# Substitutions in a minibinder against a bacterial DUF1349 domain-containing protein

The target is a bacterial DUF1349 domain-containing protein.

Target sequence: MHWLNEPPCWRTDGNTLHVTTGEKTDFWRETHYGFIRDGGHLYFERAGGDFTAEVTVAGSYQTLYDQAGLMLRIDERNWIKAGLEFVGGKRLLSCVVTREASDWSIVSGFDAPEVLTIRLTRQGTAARVEWTSGHGAAFETFRLAYFPLSDEALIGPMCCSPQRAGFQVRFDGFNIEPSAVDEFDD

Starting minibinder sequence: MYTPEELANLDADQYMDLQIAFTEEFMKRAAEAGVPKDSGELEYMAAQLFDRAYIRFKRDYLQ

Here is the predicted structure of the unmutated complex.
């Protein structure tokens, strides 16, 4: 595992990752604002072909756009970040699909649990993002997107705090399975 | 502090600093009028208002 944009404070303890975010960190390209930010934090492995990644995430959400989840990334112009984002005083399910420019989707009227499991499946040119509250609850899809083929991609825990430093995030049980999950076949 | 050209060409850090400053001032004035300081919905609306005003400024400046 390696960092893209190493945070000022982080540690691992078994399969738990603790992060404190740096100042004004984000991943965004062009849309609406006209700027590019590529200073968010990504703790990644390299993976090829089809795979499923998942992680359980909790964070100290308090400032607009505090966010944490998973990122799938080919390069600076081609990535997906997905998880929870603090918007309007709530933890919303959020996904940004970037192919040259960013495409942001949120689930309005939803306030997610403090602890949530995010799962991202890459199968061919499809990327599916799912969530569960855990405790035996089934995974639910909240994004299905086109994502370009590549021989290799970066995949791992992601967090940002676009309006501050010091967003504290815990990632538990990050894992990658080298095959697509059967949910696409449902 | 910014010339019109500088304001039309903010980098991401400058943009976020200005948005934060706008949002904080709005929330301060709202609190003086009796609106709760911890209204996340109102804070987000203020950030969106800044975004819309900035886009309008750039469009008008570039004409």
């Amino acid at each position: 595992m390696h960092w893209l944009n190493e945070p000022p404070c982080w540690r691992t303890d078994g399969n738990t990752l603790h992060v404190t975010t740096g100042e004004k960190t984000d991943f965004w390209r062009e849309t609406h604002y006209g700027f590019i930010r590529d200073g968010g934090h990504l703790y990644f492995e390299r993976a090829g072909g089809d795979f499923t990644a998942e992680v359980t995430v909790a964070g100290s959400y308090q400032t607009l756009y505090d966010q944490a989840g998973l990122m799938l990334r080919i390069d600076e112009r081609n990535w997906i970040k997905a998880g929870l984002e603090f918007v309007g005083g709530k933890r919303l399910l959020s996904c940004v699909v970037t192919r040259e420019a960013s495409d942001w989707s949120i689930v309005s009227g939803f306030d997610a649990p403090e602890v949530l499991t995010i799962r991202l499946t890459r199968q061919g040119t499809a990327a599916r993002v799912e969530w569960t509250s855990g405790h035996g609850a089934a995974f639910e899809t909240f994004r299905l997107a086109y994502f370009p083929l590549s021989d290799e991609a970066l995949i791992g825990p992601m967090c940002c705090s676009p309006q501050r430093a010091g967003f504290q995030v815990r990632f538990d049980g990050f894992n990658i399975e080298p095959s697509a999950v059967d949910e696409f076949d449902d | 502090m910014y010339t019109p050209e500088e304001l039309a060409n903010l980098d991401a850090d400058q943009y976020m600093d200005l948005q934060i400053a706008f949002t904080e001032e709005f929330m301060k004035r709202a609190a003086e009028a009796g609106v709760p300081k911890d209204s996340g919905e109102l804070e987000y609306m203020a950030a969106q208002l800044f975004d819309r005003a900035y886009i309008r400024f750039k469009r008008d400046y570039l004409q």

All structures and binding changes described here are computed predictions, not measurements.

## 1. Asp38 to Ser and Ile55 to Arg

Binder Asp38, a loop residue with no stable target contact, becomes Ser, and Ile55, which rests against target His32 from helix 3, becomes Arg. In the prediction, the pair helps binding relative to the starting design, and this mutant becomes the current lead.

Arg55 keeps the packing and adds a hydrogen bond to the His32 backbone, while Ser38 remains unengaged. Binder Glu43 now packs against target Leu64 and hydrogen-bonds to its backbone, and binder Asp51 hydrogen-bonds to His32. These polar contacts may explain the gain, but neither substitution is tested alone.

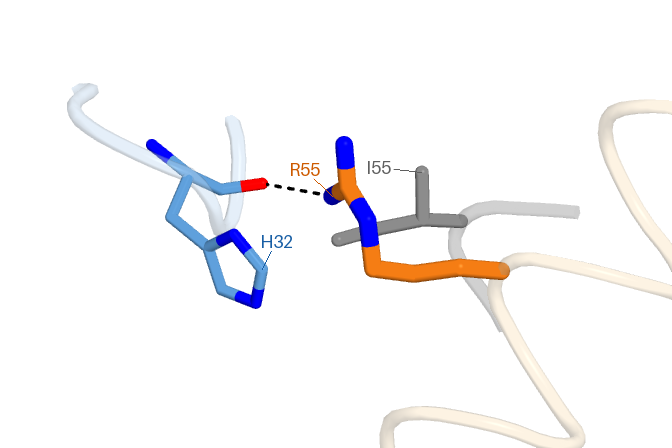
Ile55 to Arg beside target His32, with the old side chain gray, the new one orange and the target blue. Each close-up shows one of several predicted models, with close polar atoms joined by dashes; the text follows the consensus of the predictions, so the two can differ.

## 2. Ala12 to Asp and Glu41 to Gln

Binder Ala12, which lies against target Phe35 and Arg37 from helix 2, becomes Asp, and Glu41, which grazes target Gly88 and Gly89 from helix 3, becomes Gln. According to the prediction, this mutant binds far worse than the current lead.

Asp12 keeps the same partners and Gln41 brushes only Gly88. Binder Tyr15 loses target Tyr33, while binder Asp51 moves its packing from target His32 to Tyr33. A carboxylate may be costly to bury against Phe35, although either substitution could be responsible.

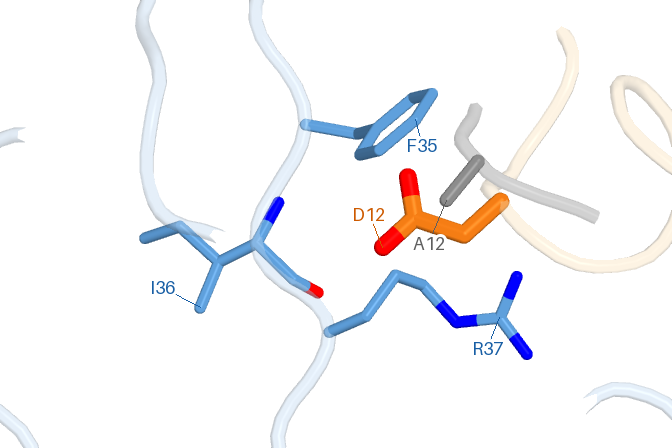
Ala12 to Asp with target Phe35, Ile36 and Arg37.

## 3. Glu41 to Leu

Binder Glu41, only lightly in contact with the target loop residues Gly88 and Gly89, becomes Leu. Relative to the current lead, the substitution weakens the predicted association, so Glu41 stays.

Leu41 skims the same glycines, but binder Glu43 loses its hold on target Leu64, and binder Asp51 its hydrogen bond to target His32. The cost may therefore be indirect, arising from how helix 3 sits on the target.

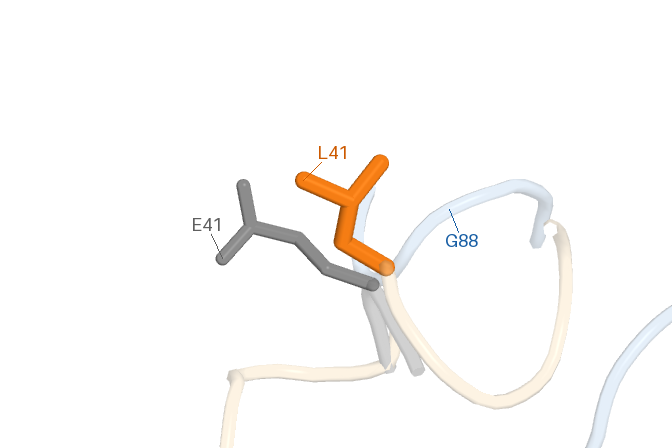
Glu41 to Leu near target Gly88.

## 4. Ala12 to Leu and Gln19 to Asn

In binder helix 2, Ala12, against target Phe35 and Arg37, becomes Leu, and Gln19, at the margin of target Tyr65 and Gln163, becomes Asn. Put simply, the pair is expected to make the binder hold far less tightly than the current lead, and it is dropped.

The mutant cannot be placed reliably on the target, so no contacts explain the loss. The branched leucine might fit poorly, or the shorter amide might fall short of its partners.

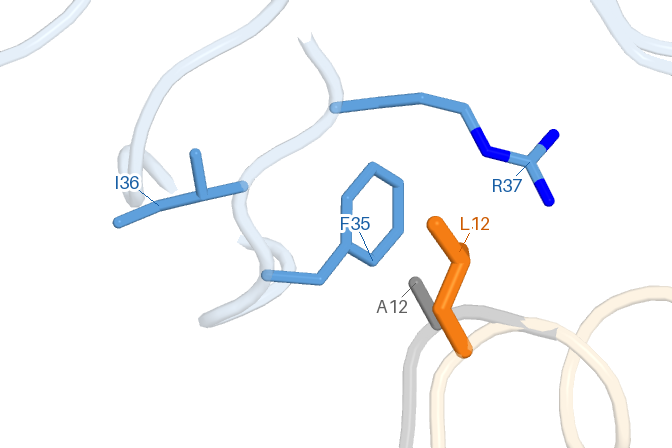
Ala12 to Leu with target Phe35, Ile36 and Arg37.

## 5. Glu43 to Met

Glu43 in binder helix 3, which packs against target Thr63 and Leu64 and hydrogen-bonds to the Leu64 backbone, becomes Met. Relative to the current lead, this seems to strongly disfavor formation of the modelled complex, and Glu43 is retained.

Met43 touches only Thr63, and binder Asp51 no longer packs against target His32. Methionine has a similar reach but is a poor hydrogen-bond acceptor, so it probably cannot anchor this target loop.

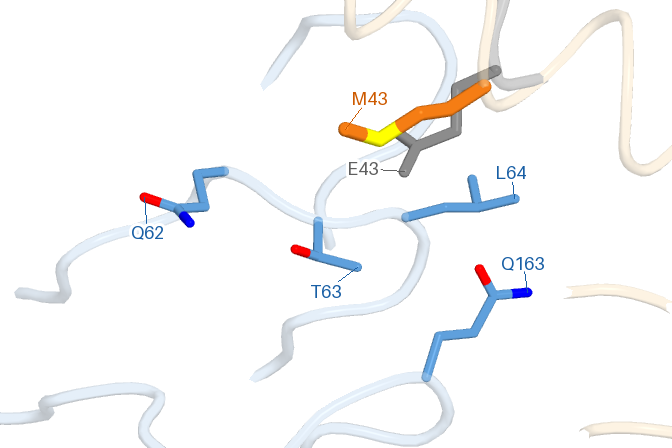
Glu43 to Met with target Gln62, Thr63, Leu64 and Gln163.

## 6. Ala12 to Val

Binder Ala12, in contact with target Phe35 and Arg37, becomes Val. The substitution seems to leave predicted affinity essentially intact, and the current lead is unchanged.

Val12 meets the same residues, suggesting that a little extra nonpolar bulk is tolerated but reaches nothing new. Binder Asp51 again loses its packing against target His32, so that contact alone is unlikely to explain the earlier losses.

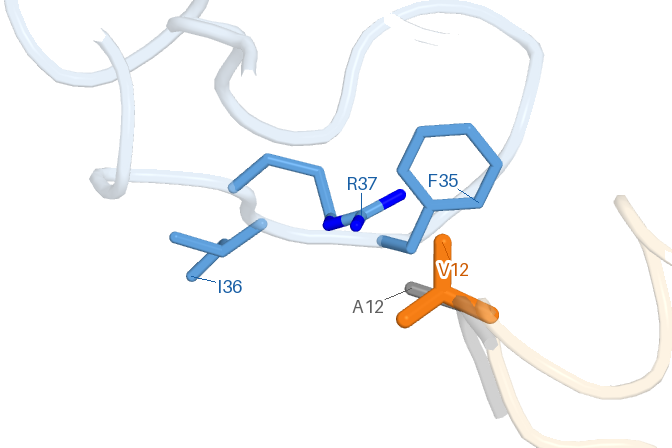
Ala12 to Val with target Phe35, Ile36 and Arg37.

## 7. Met16 to Gln

Met16 in binder helix 2, which leans on target Gln163, becomes Gln. Evaluated against the current lead, the substitution hurts predicted binding and is not kept.

Gln16 packs against target Lys24 and hydrogen-bonds to target Arg37 and the Pro162 backbone. Binder Asp13 gains a salt bridge to Lys24, while binder Arg55 loses its hydrogen bond to the target His32 backbone. The new polar contacts may not repay that loss and the cost of stripping water from an amide.

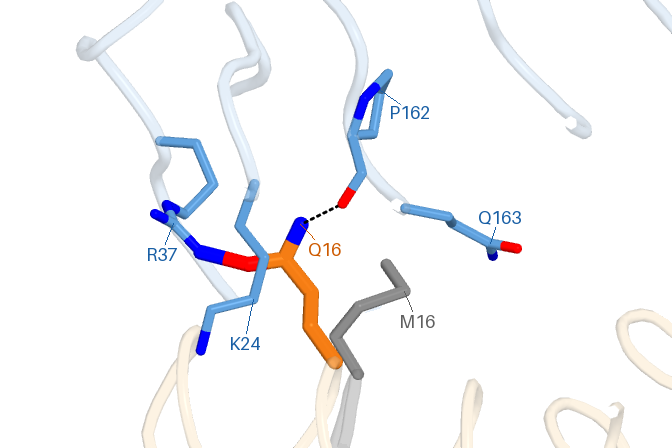
Met16 to Gln with target Lys24, Arg37, Pro162 and Gln163.

## 8. Glu43 to Ala and Ala47 to Leu

In binder helix 3, Glu43, which engages target Thr63 and Leu64, becomes Ala, and Ala47, which just reaches Leu64, becomes Leu. The mutant is predicted to bind far worse than the current lead, and neither substitution is kept.

No dependable bound arrangement emerges. Removing the Glu43 hydrogen bond is a plausible cause, consistent with mutant 5, but crowding by Leu47 cannot be excluded.

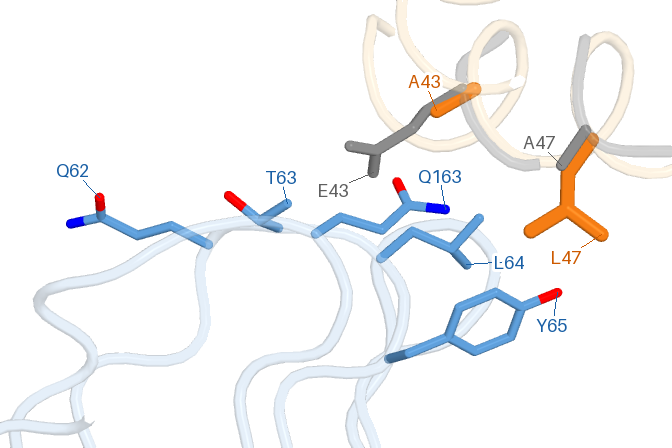
Glu43 to Ala and Ala47 to Leu, overlaid on the earlier design's pose, with target Thr63, Leu64 and Tyr65.

## 9. Asp17 to Phe

Asp17 in binder helix 2, which forms a salt bridge with target Lys24, becomes Phe. Relative to the current lead, this greatly weakens the computed association, so Asp17 stays.

Phe17 finds no lasting partner on the target. The substitution apparently gives up a useful charge pair with the lysine and gains no nonpolar packing in return.

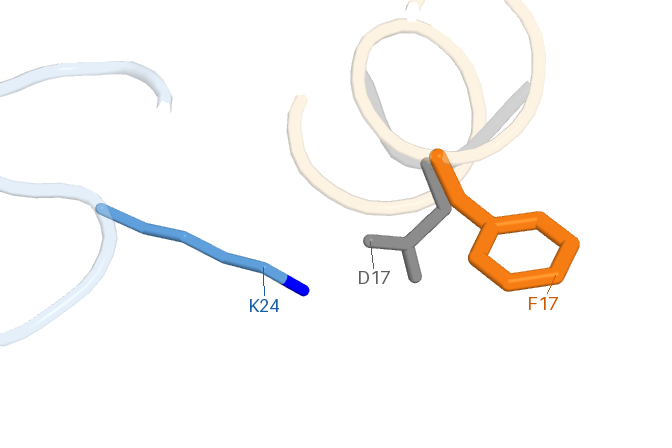
Asp17 to Phe beside target Lys24.

## 10. Ala12 to Phe

Binder Ala12, whose methyl group meets target Phe35 and Arg37, becomes Phe. In short, the binder is predicted to hold the target more tightly, and this mutant becomes the current lead.

Phe12 keeps those partners and extends to target Lys24, Asp26 and Pro162, while binder Asp13 gains a salt bridge to Lys24. The flat ring probably covers surface that Ala and Val cannot reach. Size alone may not suffice, since the mutant carrying Leu12 fares poorly, albeit with a second substitution.

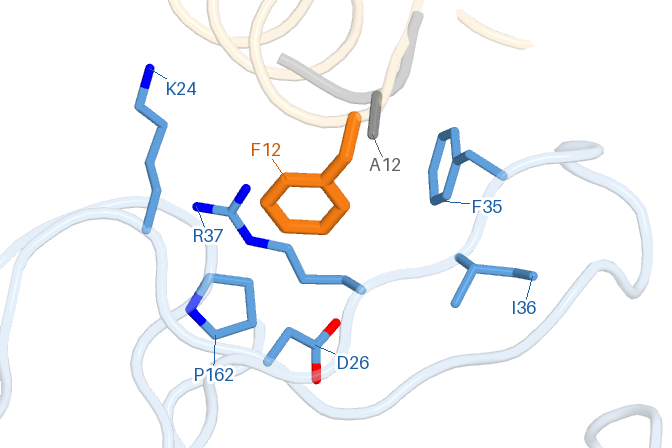
Ala12 to Phe with target Lys24, Asp26, Phe35, Arg37 and Pro162.

## 11. Asp11 to Asn

Binder Asp11, a loop residue that grazes target Phe35, becomes Asn. Relative to the current lead, this seems to leave predicted complex formation unaffected, and Asp11 is retained.

Asn11 makes the same marginal contact. The negative charge at this peripheral position therefore appears to matter little.

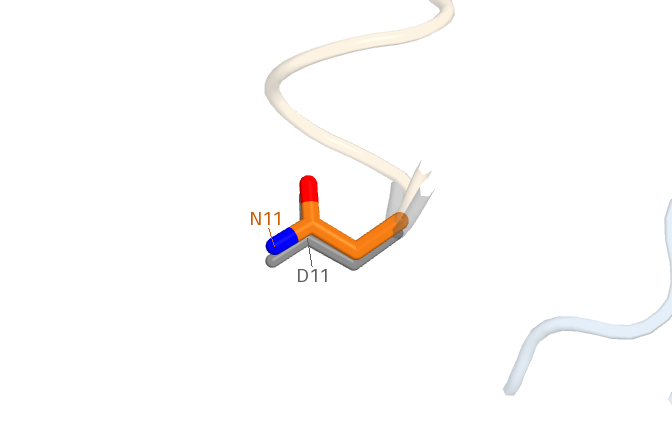
Asp11 to Asn, with no target residue close enough to draw.

## 12. Leu49 to Ala

Leu49 in binder helix 3, which has no persistent target contact, becomes Ala. Computed affinity seems to remain about the same, and the current lead keeps Leu49.

Ala49 also stays clear of the target. The larger side chain is presumably needed neither for contact nor for positioning the residues that bind.

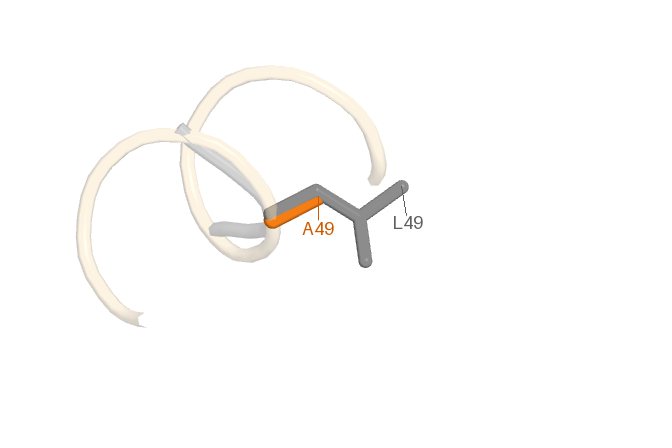
Leu49 to Ala, with no target residue near enough to show.

## 13. Tyr15 to Gly

Tyr15 in binder helix 2, which nestles against target Tyr33 and Phe35, becomes Gly. When evaluated against the current lead, the substitution severely hurts predicted binding and is discarded.

Gly15 makes no stable contact. Binder Phe12 also loses target Lys24, Asp26 and Pro162, although binder Met16 picks up Lys24. The tyrosine likely supplies aromatic packing and helps seat Phe12, and glycine may also loosen the helix.

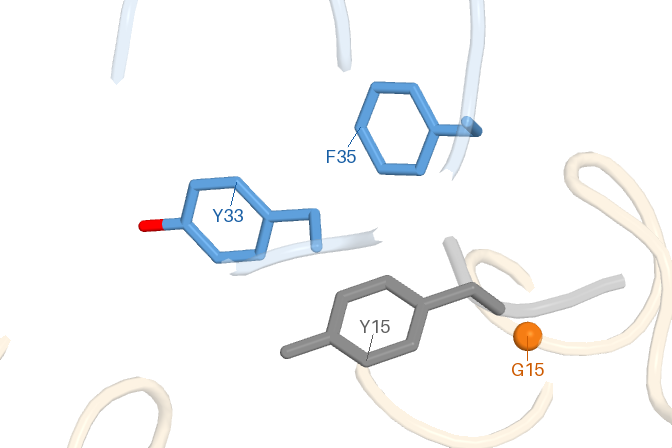
Tyr15 to Gly with target Tyr33 and Phe35.

## 14. Ala46 to Gly

Ala46 in binder helix 3, which does not consistently touch the target, becomes Gly. According to the prediction, this mutant binds better than the current lead and replaces it.

Gly46 is likewise out of contact. Binder Met16 gains packing against target Phe35, while binder Asp13 loses its salt bridge to target Lys24 and binder Asp51 its hydrogen bond to target His32. These contacts do not clearly explain the gain, which might reflect a small adjustment between the helices.

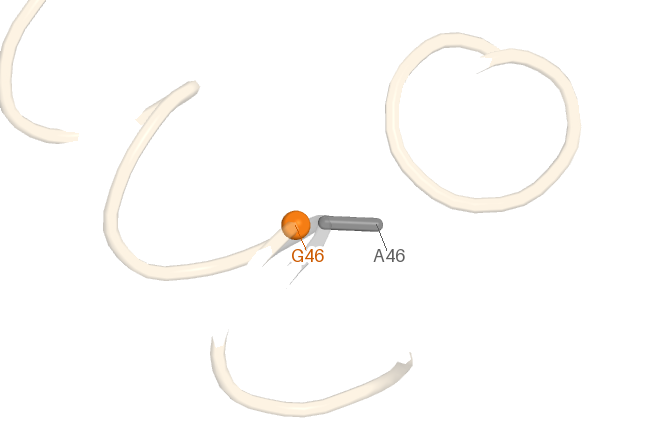
Ala46 to Gly, with no target residue close enough to draw.

## 15. Glu43 to Lys

Binder Glu43, which packs against target Leu64 and hydrogen-bonds to its backbone, becomes Lys. Compared with the current lead, the charge reversal sharply weakens the predicted association and is rejected.

Lys43 only brushes target Thr63 and Leu64, the binder shifts on the target, and binder Met16 loses target Phe35. The lysine side chain cannot accept a hydrogen bond, so, as with Met43, the loop anchor is probably lost.

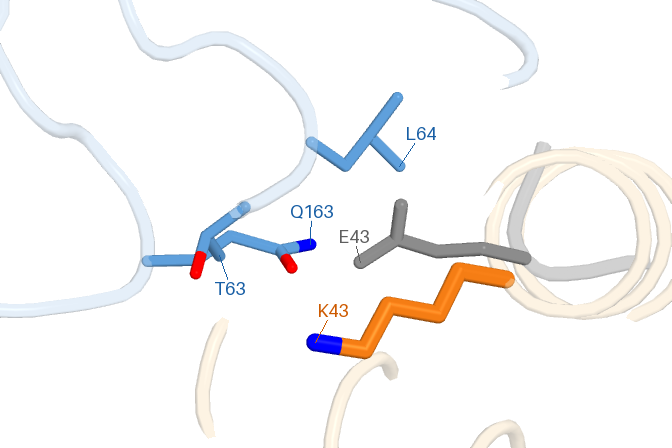
Glu43 to Lys with target Thr63, Leu64 and Gln163.

## Final design and what the target favors

The best design is mutant 14, which carries Ala12 to Phe, Asp38 to Ser, Ala46 to Gly and Ile55 to Arg. It is predicted to bind far better than the starting design, with a confidently modelled interface.

Final sequence: MYTPEELANLDFDQYMDLQIAFTEEFMKRAAEAGVPKSSGELEYMGAQLFDRAYRRFKRDYLQ

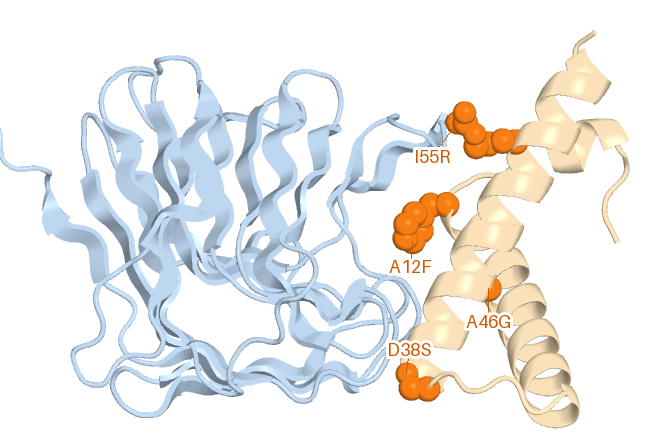
The final complex, with the target pale blue, the binder pale orange and the side chains that differ from the start as orange spheres.

On binder helix 2, the predictions favor aromatic and nonpolar side chains around target Phe35: Phe12 reaching toward target Pro162, Tyr15 also meeting target Tyr33, and Met16 in preference to Gln. Acidic residues accompany them, with Asp13 pairing with target Arg37 and Asp17 with target Lys24. Binder Gln19 hydrogen-bonds to target Gln163, and Ile20 packs against it.

On helix 3, they favor Glu43 as a hydrogen-bond acceptor for the target Leu64 backbone. Binder Tyr44 covers target Leu64, Val87 and Gly88, and Arg55 offers target His32 both packing and a hydrogen bond. Gly46 is preferred despite making no contact. The roles of Asp13, Gln19, Ile20, Tyr44 and Arg55 rest on modelled contacts, since none is tested alone.

The predictions disfavor removing the ring at binder position 15, replacing the carboxylates at 17 and 43, and placing Gln at 16 or Leu at 41. They also caution against adding polar contacts for their own sake, since new hydrogen bonds can accompany weaker predicted binding.